The starting design is a 94-residue minibinder modelled against mannose-6-phosphate isomerase from Catellatospora, possibly just one domain of it. All structures and binding effects described here are computational predictions, not measurements.

Target: MVTTAPATADRLLLVSVVAAGEWMVELAETVMIRPGQRHWFDDGTLHVQSPGGALRTVRGVGFHRCV

Starting design: SLEIFALDVDSLTPEQLRAPIKFYEHFFEASRREYEDPEEIRRARRSSRIRLKNIGKVIDVARENVDSEEMEELIDRLEDVYDRIEELYEELSQ

Predicted structure:
């Protein structure tokens, strides 16, 4: 399973589909990532963490190879 | 390597919309096949419902930021995909 290094958002982002390695992944819901939140993809799941430590997860529901 | 297809809500561009549009159109075309197994039908119906919610949210955000003819055309394209997925969802829900 593909794991990515955490990144911190510096602007307001709307995300509904992610690319992780060779996979295009449909998310179970469209998520808003706010400035200051950390985000990463791990274990088929998008993680979004607030500066205070609160963690939100959004599961991948559709997996399609990019190649 | 990881690539997140994110829409910059405060500075939305046509390029940002093209990728999700192509992916949702692809997902719809892949889902237009014959389903014979009840379990496959249930999963396809659930996937369609999720897509409708996701595309609906993208459309809502894009409409609040419309400022060009190209943007209008891309939003129309998203609405077309939404309508087609809605028809499929209705068929799978009979």
């Amino acid at each position: 399973m593909v794991t990515t290094a955490p990144a911190t958002a510096d602007r307001l982002l709307l995300v509904s589909v992610v690319a992780a390695g060779e996979w295009m992944v449909e998310l179970a819901e469209t998520v808003m990532i706010r400035p200051g939140q950390r985000h990463w993809f791990d274990d088929g799941t998008l993680h979004v963490q607030s500066p205070g430590g609160a963690l939100r997860t959004v599961r991948g529901v559709g997996f399609h190879r990019c190649v | 390597s990881l690539e997140i297809f994110a829409l910059d809500v405060d500075s939305l561009t046509p390029e940002q919309l093209r990728a999700p549009i192509k992916f949702y159109e692809h997902f719809f075309e892949a889902s237009r096949r014959e389903y014979e197994d009840p379990e496959e039908i249930r999963r396809a119906r659930r996937s369609s419902r999720i897509r409708l919610k996701n595309i609906g949210k993208v459309i809502d955000v894009a409409r609040e930021n419309v400022d060009s003819e190209e943007m209008e055309e891309l939003i129309d394209r998203l609405e077309d995909v939404y309508d087609r997925i809605e028809e499929l969802y209705e068929e799978l829900s009979q």

Binder residues 5 to 9 run alongside target residues 11 to 19. The binder's first helix rests on target V17, M24 and H64, and its second lies against target residues 26 to 30. Below, residues belong to the binder unless marked as the target's.

What happens with E3N, at a strand position lacking steady target contact, and F23M, where the helix packs on target V17 and M24?

Result: Predicted affinity increases greatly, and this mutant becomes the running best. M23 keeps both contacts, while N3 only grazes target H39. Flexible methionine may fit this hydrophobic patch better, but neither substitution is tested alone.

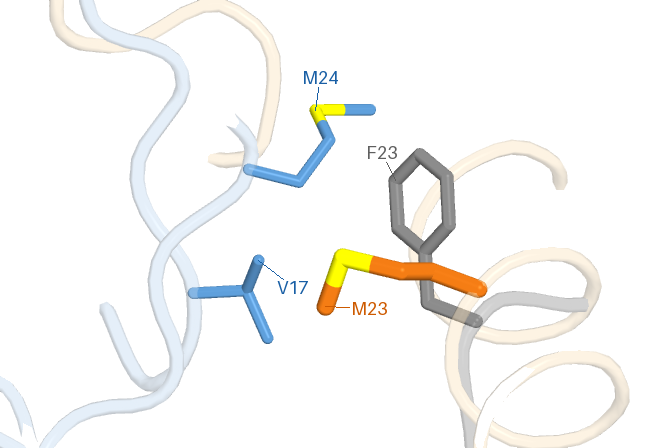
F23M beside target V17 and M24, with the old side chain gray, the new one orange and target residues blue. Only one of the repeated predictions is pictured each time, with dashes for its possible hydrogen bonds; the discussion ignores those that don't recur across predictions.

How do A19P and K53R fare, at helix positions with no steady target contact?

Result: The mutant outperforms the running best in silico and replaces it. Neither new residue holds a contact, but S1 and N3 gain backbone hydrogen bonds to target G21 and A19, and L2 packs on target A20. The benefit may be indirect, through a better-seated N-terminus.

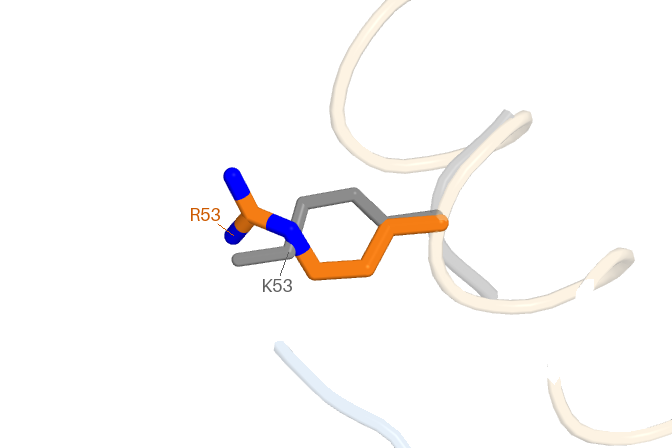
K53R, with no target residue near enough to draw.

F5, in a loop, packs on target V17, V18 and A19, and helical F27 on target V17, M24, E26 and H64. What do F5M and F27Y do?

Result: Predicted affinity decreases sharply. Y27 hydrogen-bonds to target H64 but leaves target V17 and M24, while M5 trades target V18 for M24. The S1 and N3 backbone bonds vanish. One new polar contact apparently cannot repay these losses.

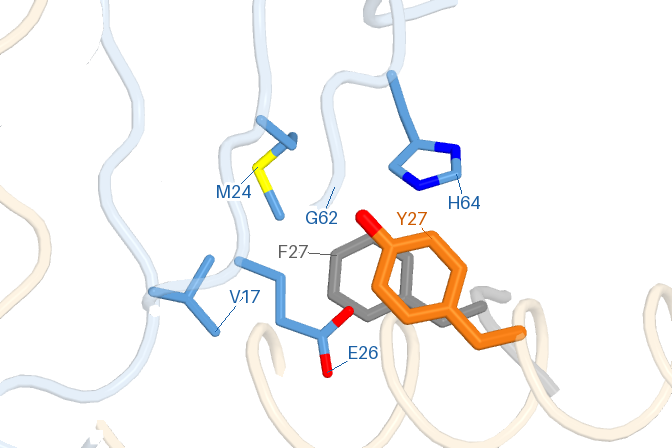
F27Y with target V17, M24, E26, G62 and H64.

Loop residue V9 makes a backbone bond to target L12 and packs on target L12, L13 and M32, whereas V58 just brushes target L14 and S16. What about V9K with V58I?

Result: The calculation strongly disfavors the pair. K9 has no steady contact, and I58 only brushes target S16. A charged lysine probably suits valine's hydrophobic site poorly.

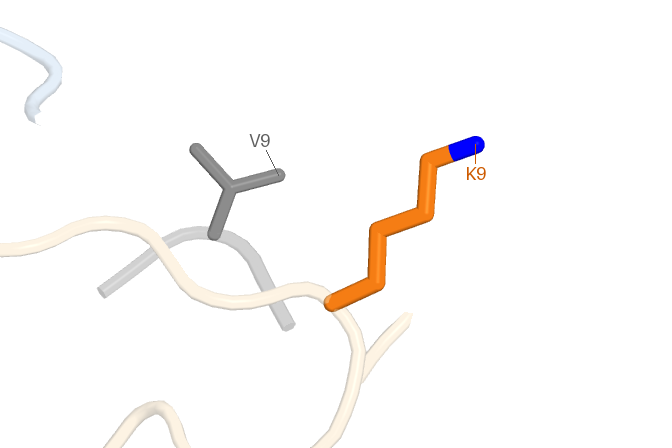
V9K, with the old binder laid onto the new pose and no target residue close enough to show.

What if V9Y changes that same site while I50S replaces a helix residue packed on target A28 and V61?

Result: The mutant underperforms badly in silico, and its pose is too uncertain to assign contacts. Tyrosine may crowd the site, and serine offers little nonpolar surface.

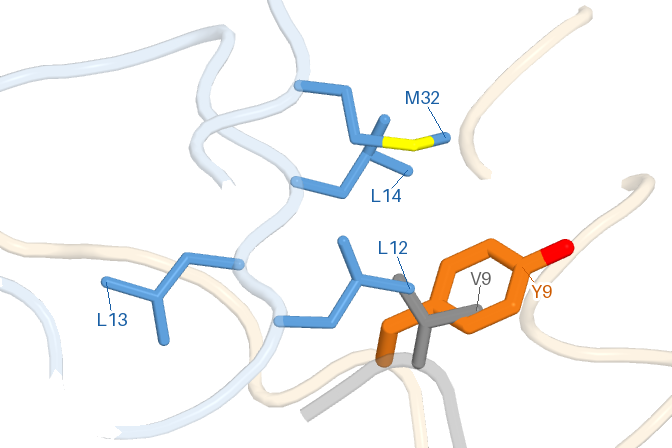
V9Y with target L12, L13, L14 and M32.

In the first helix, M23 covers target V17 and M24, and H26 packs on target M24. How do M23P and H26S compare?

Result: They are predicted to weaken binding greatly, with no reliable pose. Proline could distort the helix, and both substitutions shrink side chains that cover target M24.

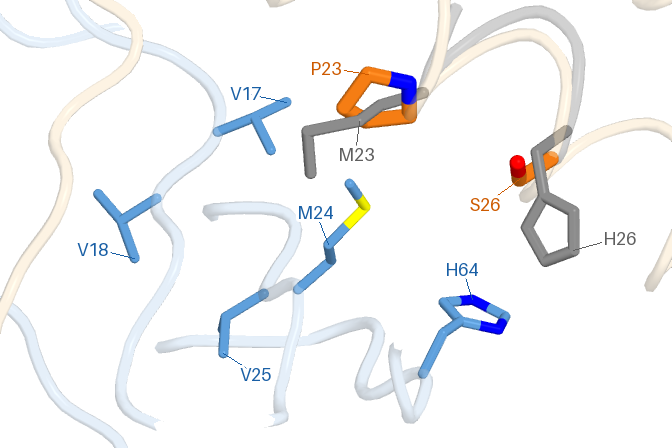
M23P and H26S with target V17, V18, M24, V25 and H64.

D8 forms a salt bridge with target R11, while Y24 hydrogen-bonds to target S16 and packs on target V17. What follows from D8P and Y24A?

Result: Predicted affinity decreases steeply, and the model cannot place the binder with confidence. Removing the charge, the hydroxyl and the ring together probably costs both attachment points.

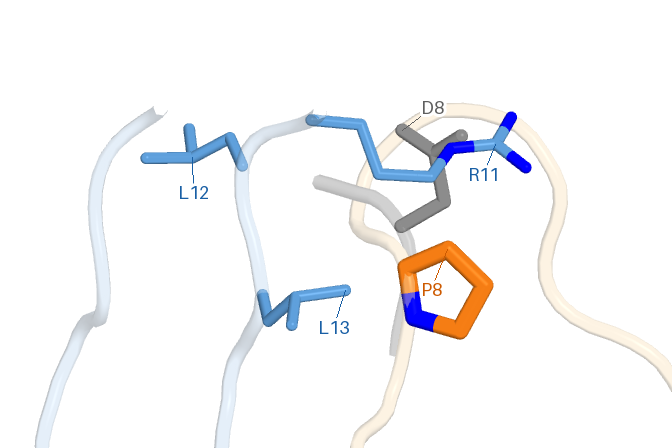
D8P with target R11, L12 and L13.

What is the effect of I4L, at a strand residue packed on target V15 and V18, with F27K, at the ring spanning target V17, M24, E26 and H64?

Result: The pair is expected to reduce affinity substantially. L4 keeps only target V15, and K27 only target H64. Despite the nearby acidic target E26, lysine seems a poor replacement for a broad ring.

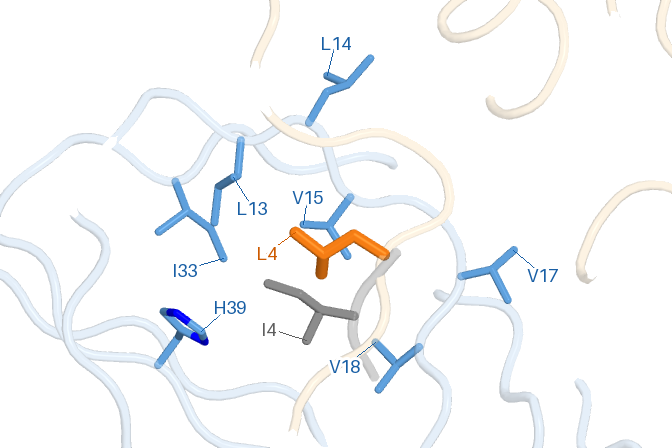
I4L with nearby target residues, including V15, V18 and H39.

L7 packs on target L14 and bonds to its backbone, and V9 does likewise with target L12. How does L7V with V9E fare?

Result: It falls far below the running best in silico. V7 retains the packing without the bond, and E9 has no steady contact. As with lysine, a charge at position 9 may loosen this loop.

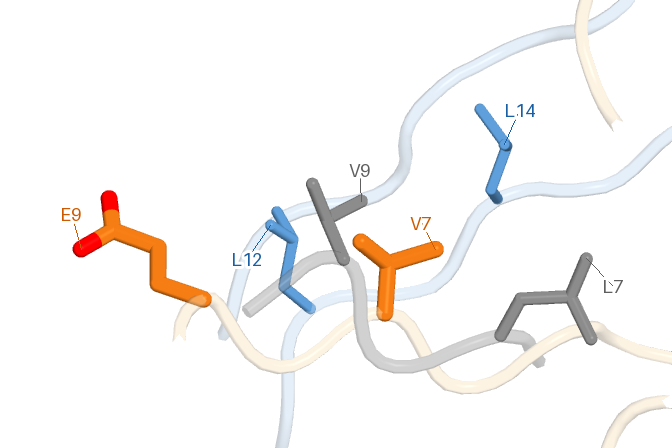
V9E and L7V with target L12 and L14, the old binder laid onto the new pose.

N3 bonds to target A19 through its backbone, and V58 lightly touches target L14 and S16. What do N3E, which restores the starting residue, and V58A do?

Result: The calculation heavily disfavors them. E3 keeps the bond, A58 has no steady contact, and V9 loses its backbone bond and its packing on target M32. The local contacts do not readily explain so large a drop.

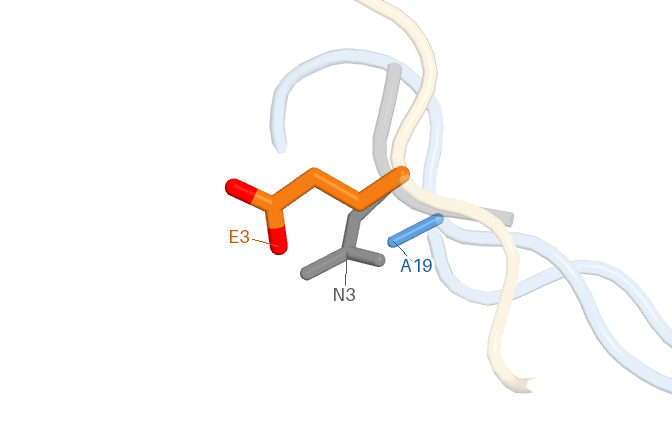
N3E beside target A19.

What about S1M, where the backbone bonds to target G21, with Y24M, where tyrosine engages target S16 and V17?

Result: Predicted affinity decreases markedly. M1 has no steady contact, L2 loses packing, and M24 merely grazes target V17 and E26. Methionine cannot supply tyrosine's hydroxyl, which may be part of the cost.

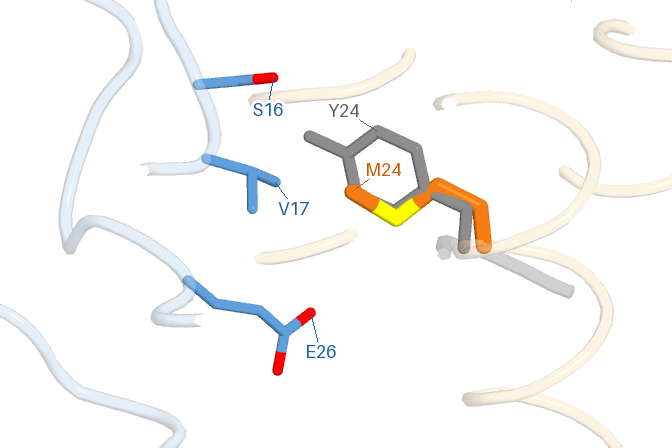
Y24M with target S16, V17 and E26.

D8 pairs with target R11, and I50 packs on target A28 and V61. How do the conservative substitutions D8E and I50V compare?

Result: The mutant underperforms in silico. E8 preserves the salt bridge, but the shorter V50 no longer reaches target V61, and S1, L2 and F5 each lose a contact. Thinner packing may be responsible.

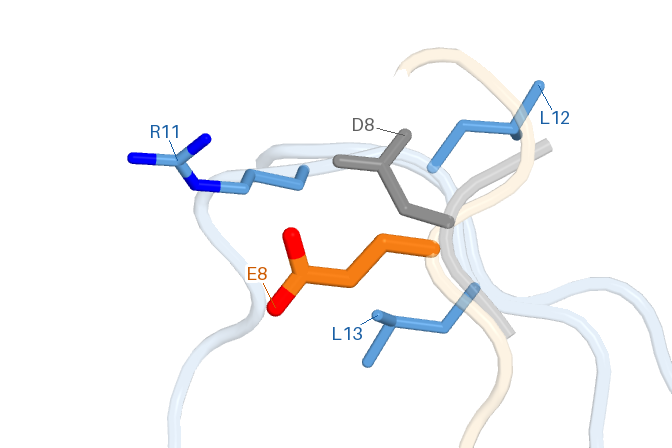
D8E with target R11, L12 and L13.

What happens when V9M alters the residue against target L12, L13 and M32, and R51S alters the salt-bridge partner of target E26?

Result: Together they are predicted to weaken binding considerably. M9 keeps the backbone bond but trades target L13 for L14, and S51 makes only a hydrogen bond to target E26. Either the lost charge pair or the shifted packing could be to blame.

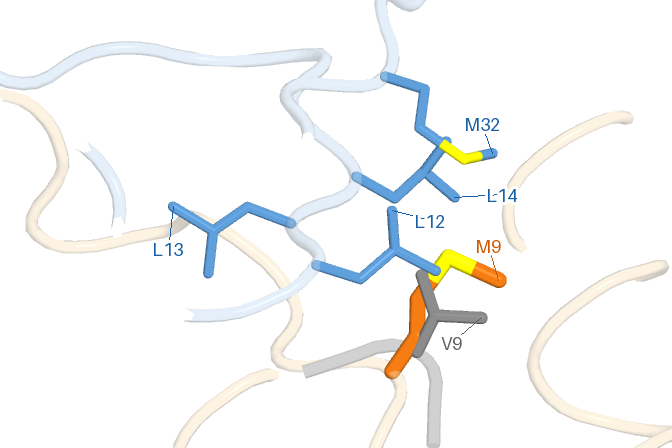
V9M with target L12, L13, L14 and M32.

In the loop, A6 packs on target L13 and D10 hardly touches target L12. What do A6K and D10V bring?

Result: The pair is expected to enhance affinity, giving a new running best. K6 packs on target L13 and H39, V10 has no steady contact, and I4 gains target W40, F41 and L46. Lysine's long stem and the extra packing at I4 may both help, though neither substitution is isolated.

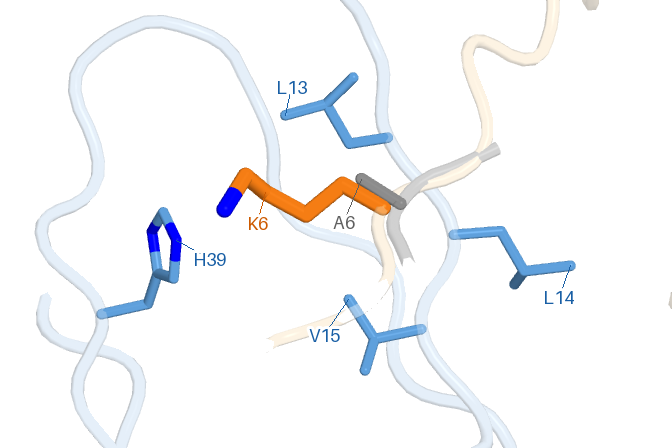
A6K with target L13, L14, V15 and H39.

N54 hydrogen-bonds to the backbone of target L27 and T30 and packs on target E29 and T30, while V58 skims target L14 and S16. How do N54K and V58D fare?

Result: They are strongly disfavored by the calculation, and no dependable pose emerges. Lysine probably cannot copy the short amide's bonding geometry, and aspartate brings charge near a leucine.

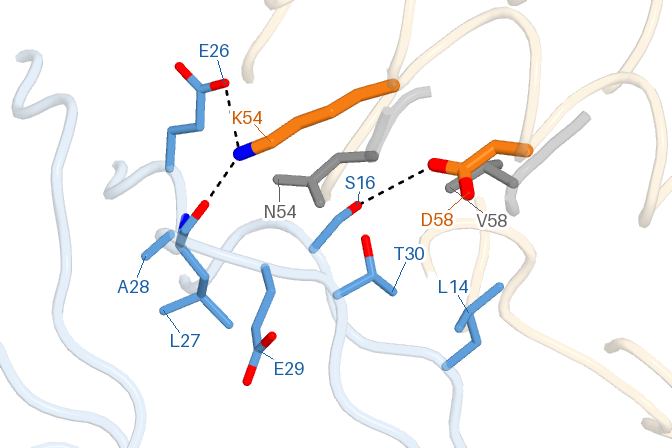
N54K and V58D with target L14, S16 and residues 26 to 30.

What about V9T, at the site formed by target L12, L13 and M32, with R51P, at the salt bridge to target E26?

Result: Predicted affinity decreases greatly, and the pose is uncertain. Threonine adds polarity to a nonpolar site, while proline removes the charge and may disrupt the helix.

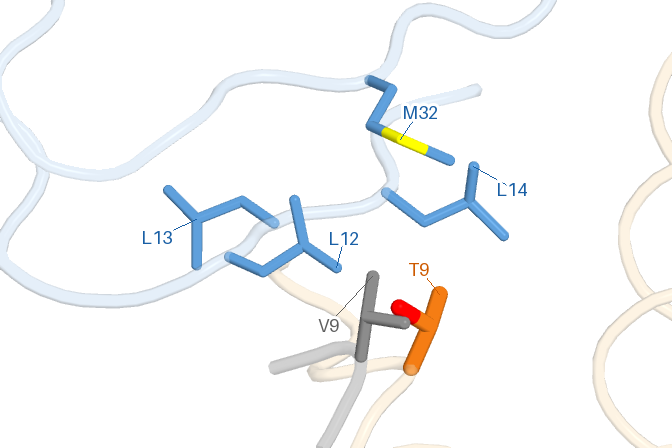
V9T with target L12, L13, L14 and M32.

Y24 and F27 both pack on target V17, with Y24 also bonding to target S16 and F27 reaching target M24, E26 and H64. What do Y24S and F27I do?

Result: This mutant underperforms by a wide margin in silico. S24 has no steady contact, and I27 keeps only target E26 and H64. The smaller side chains seem unable to span this surface.

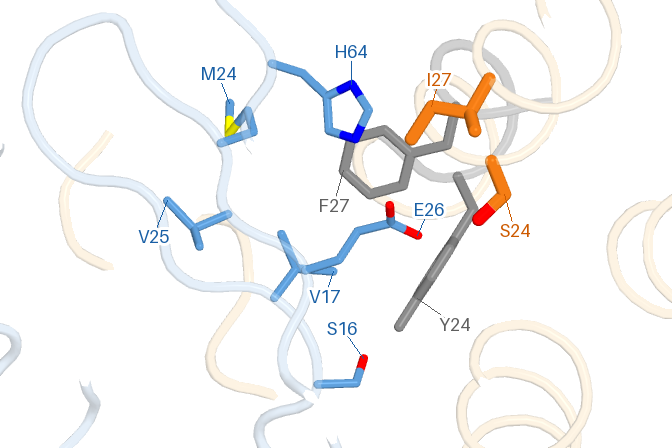
F27I and Y24S with nearby target residues, including S16, V17, M24, E26 and H64.

K6 lies on target L13 and H39, and N54 bonds to the backbone of target L27 and T30. How does K6L with N54T compare?

Result: It is predicted to weaken binding severely, with no trustworthy pose. Threonine may not reproduce asparagine's bonds, though leucine could also contribute.

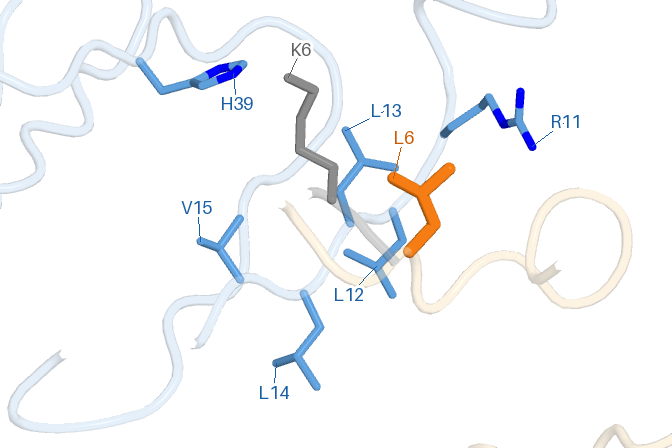
K6L with target R11 to V15 and H39, the mutant laid onto the earlier design's pose.

The overall best carries E3N, A6K, D10V, A19P, F23M and K53R. It far outperforms the start in silico, with a confidently predicted interface in which R53 now hydrogen-bonds to the backbone of target A28.

Final design: SLNIFKLDVVSLTPEQLRPPIKMYEHFFEASRREYEDPEEIRRARRSSRIRLRNIGKVIDVARENVDSEEMEELIDRLEDVYDRIEELYEELSQ

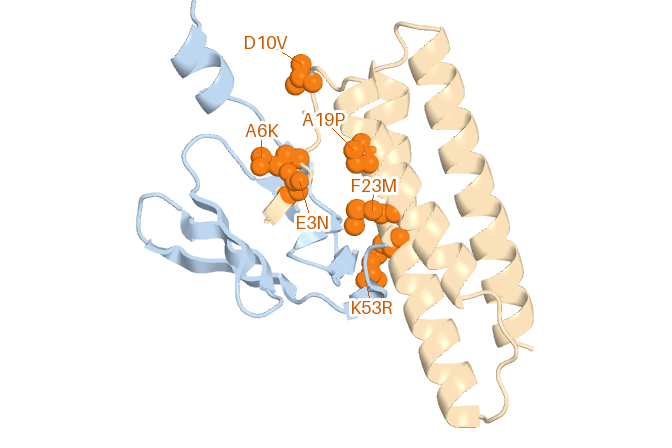
The final complex, with the target pale blue, the binder pale orange and changed side chains as orange spheres.

Because substitutions came in pairs, preferences at single positions remain inferences. The predictions favor an extended N-terminal segment whose backbone pairs with target L12, L14, V17, A19 and G21. Along it, they favor hydrophobic I4, F5 and L7, a long K6 reaching target H39, an acid at position 8 for target R11, and a compact, nonpolar valine at position 9.

On the first helix, they favor M23 and F27 over target V17 and M24, with Y24 bonding to target S16. On the second, they favor I50 against target A28 and V61, a positive R51 for target E26, and the N54 amide facing the target's loop backbone. They disfavor charged, polar or larger residues at position 9, replacing the rings at 24 and 27, losing the amide at 54, and proline at the contact positions 8, 23 and 51.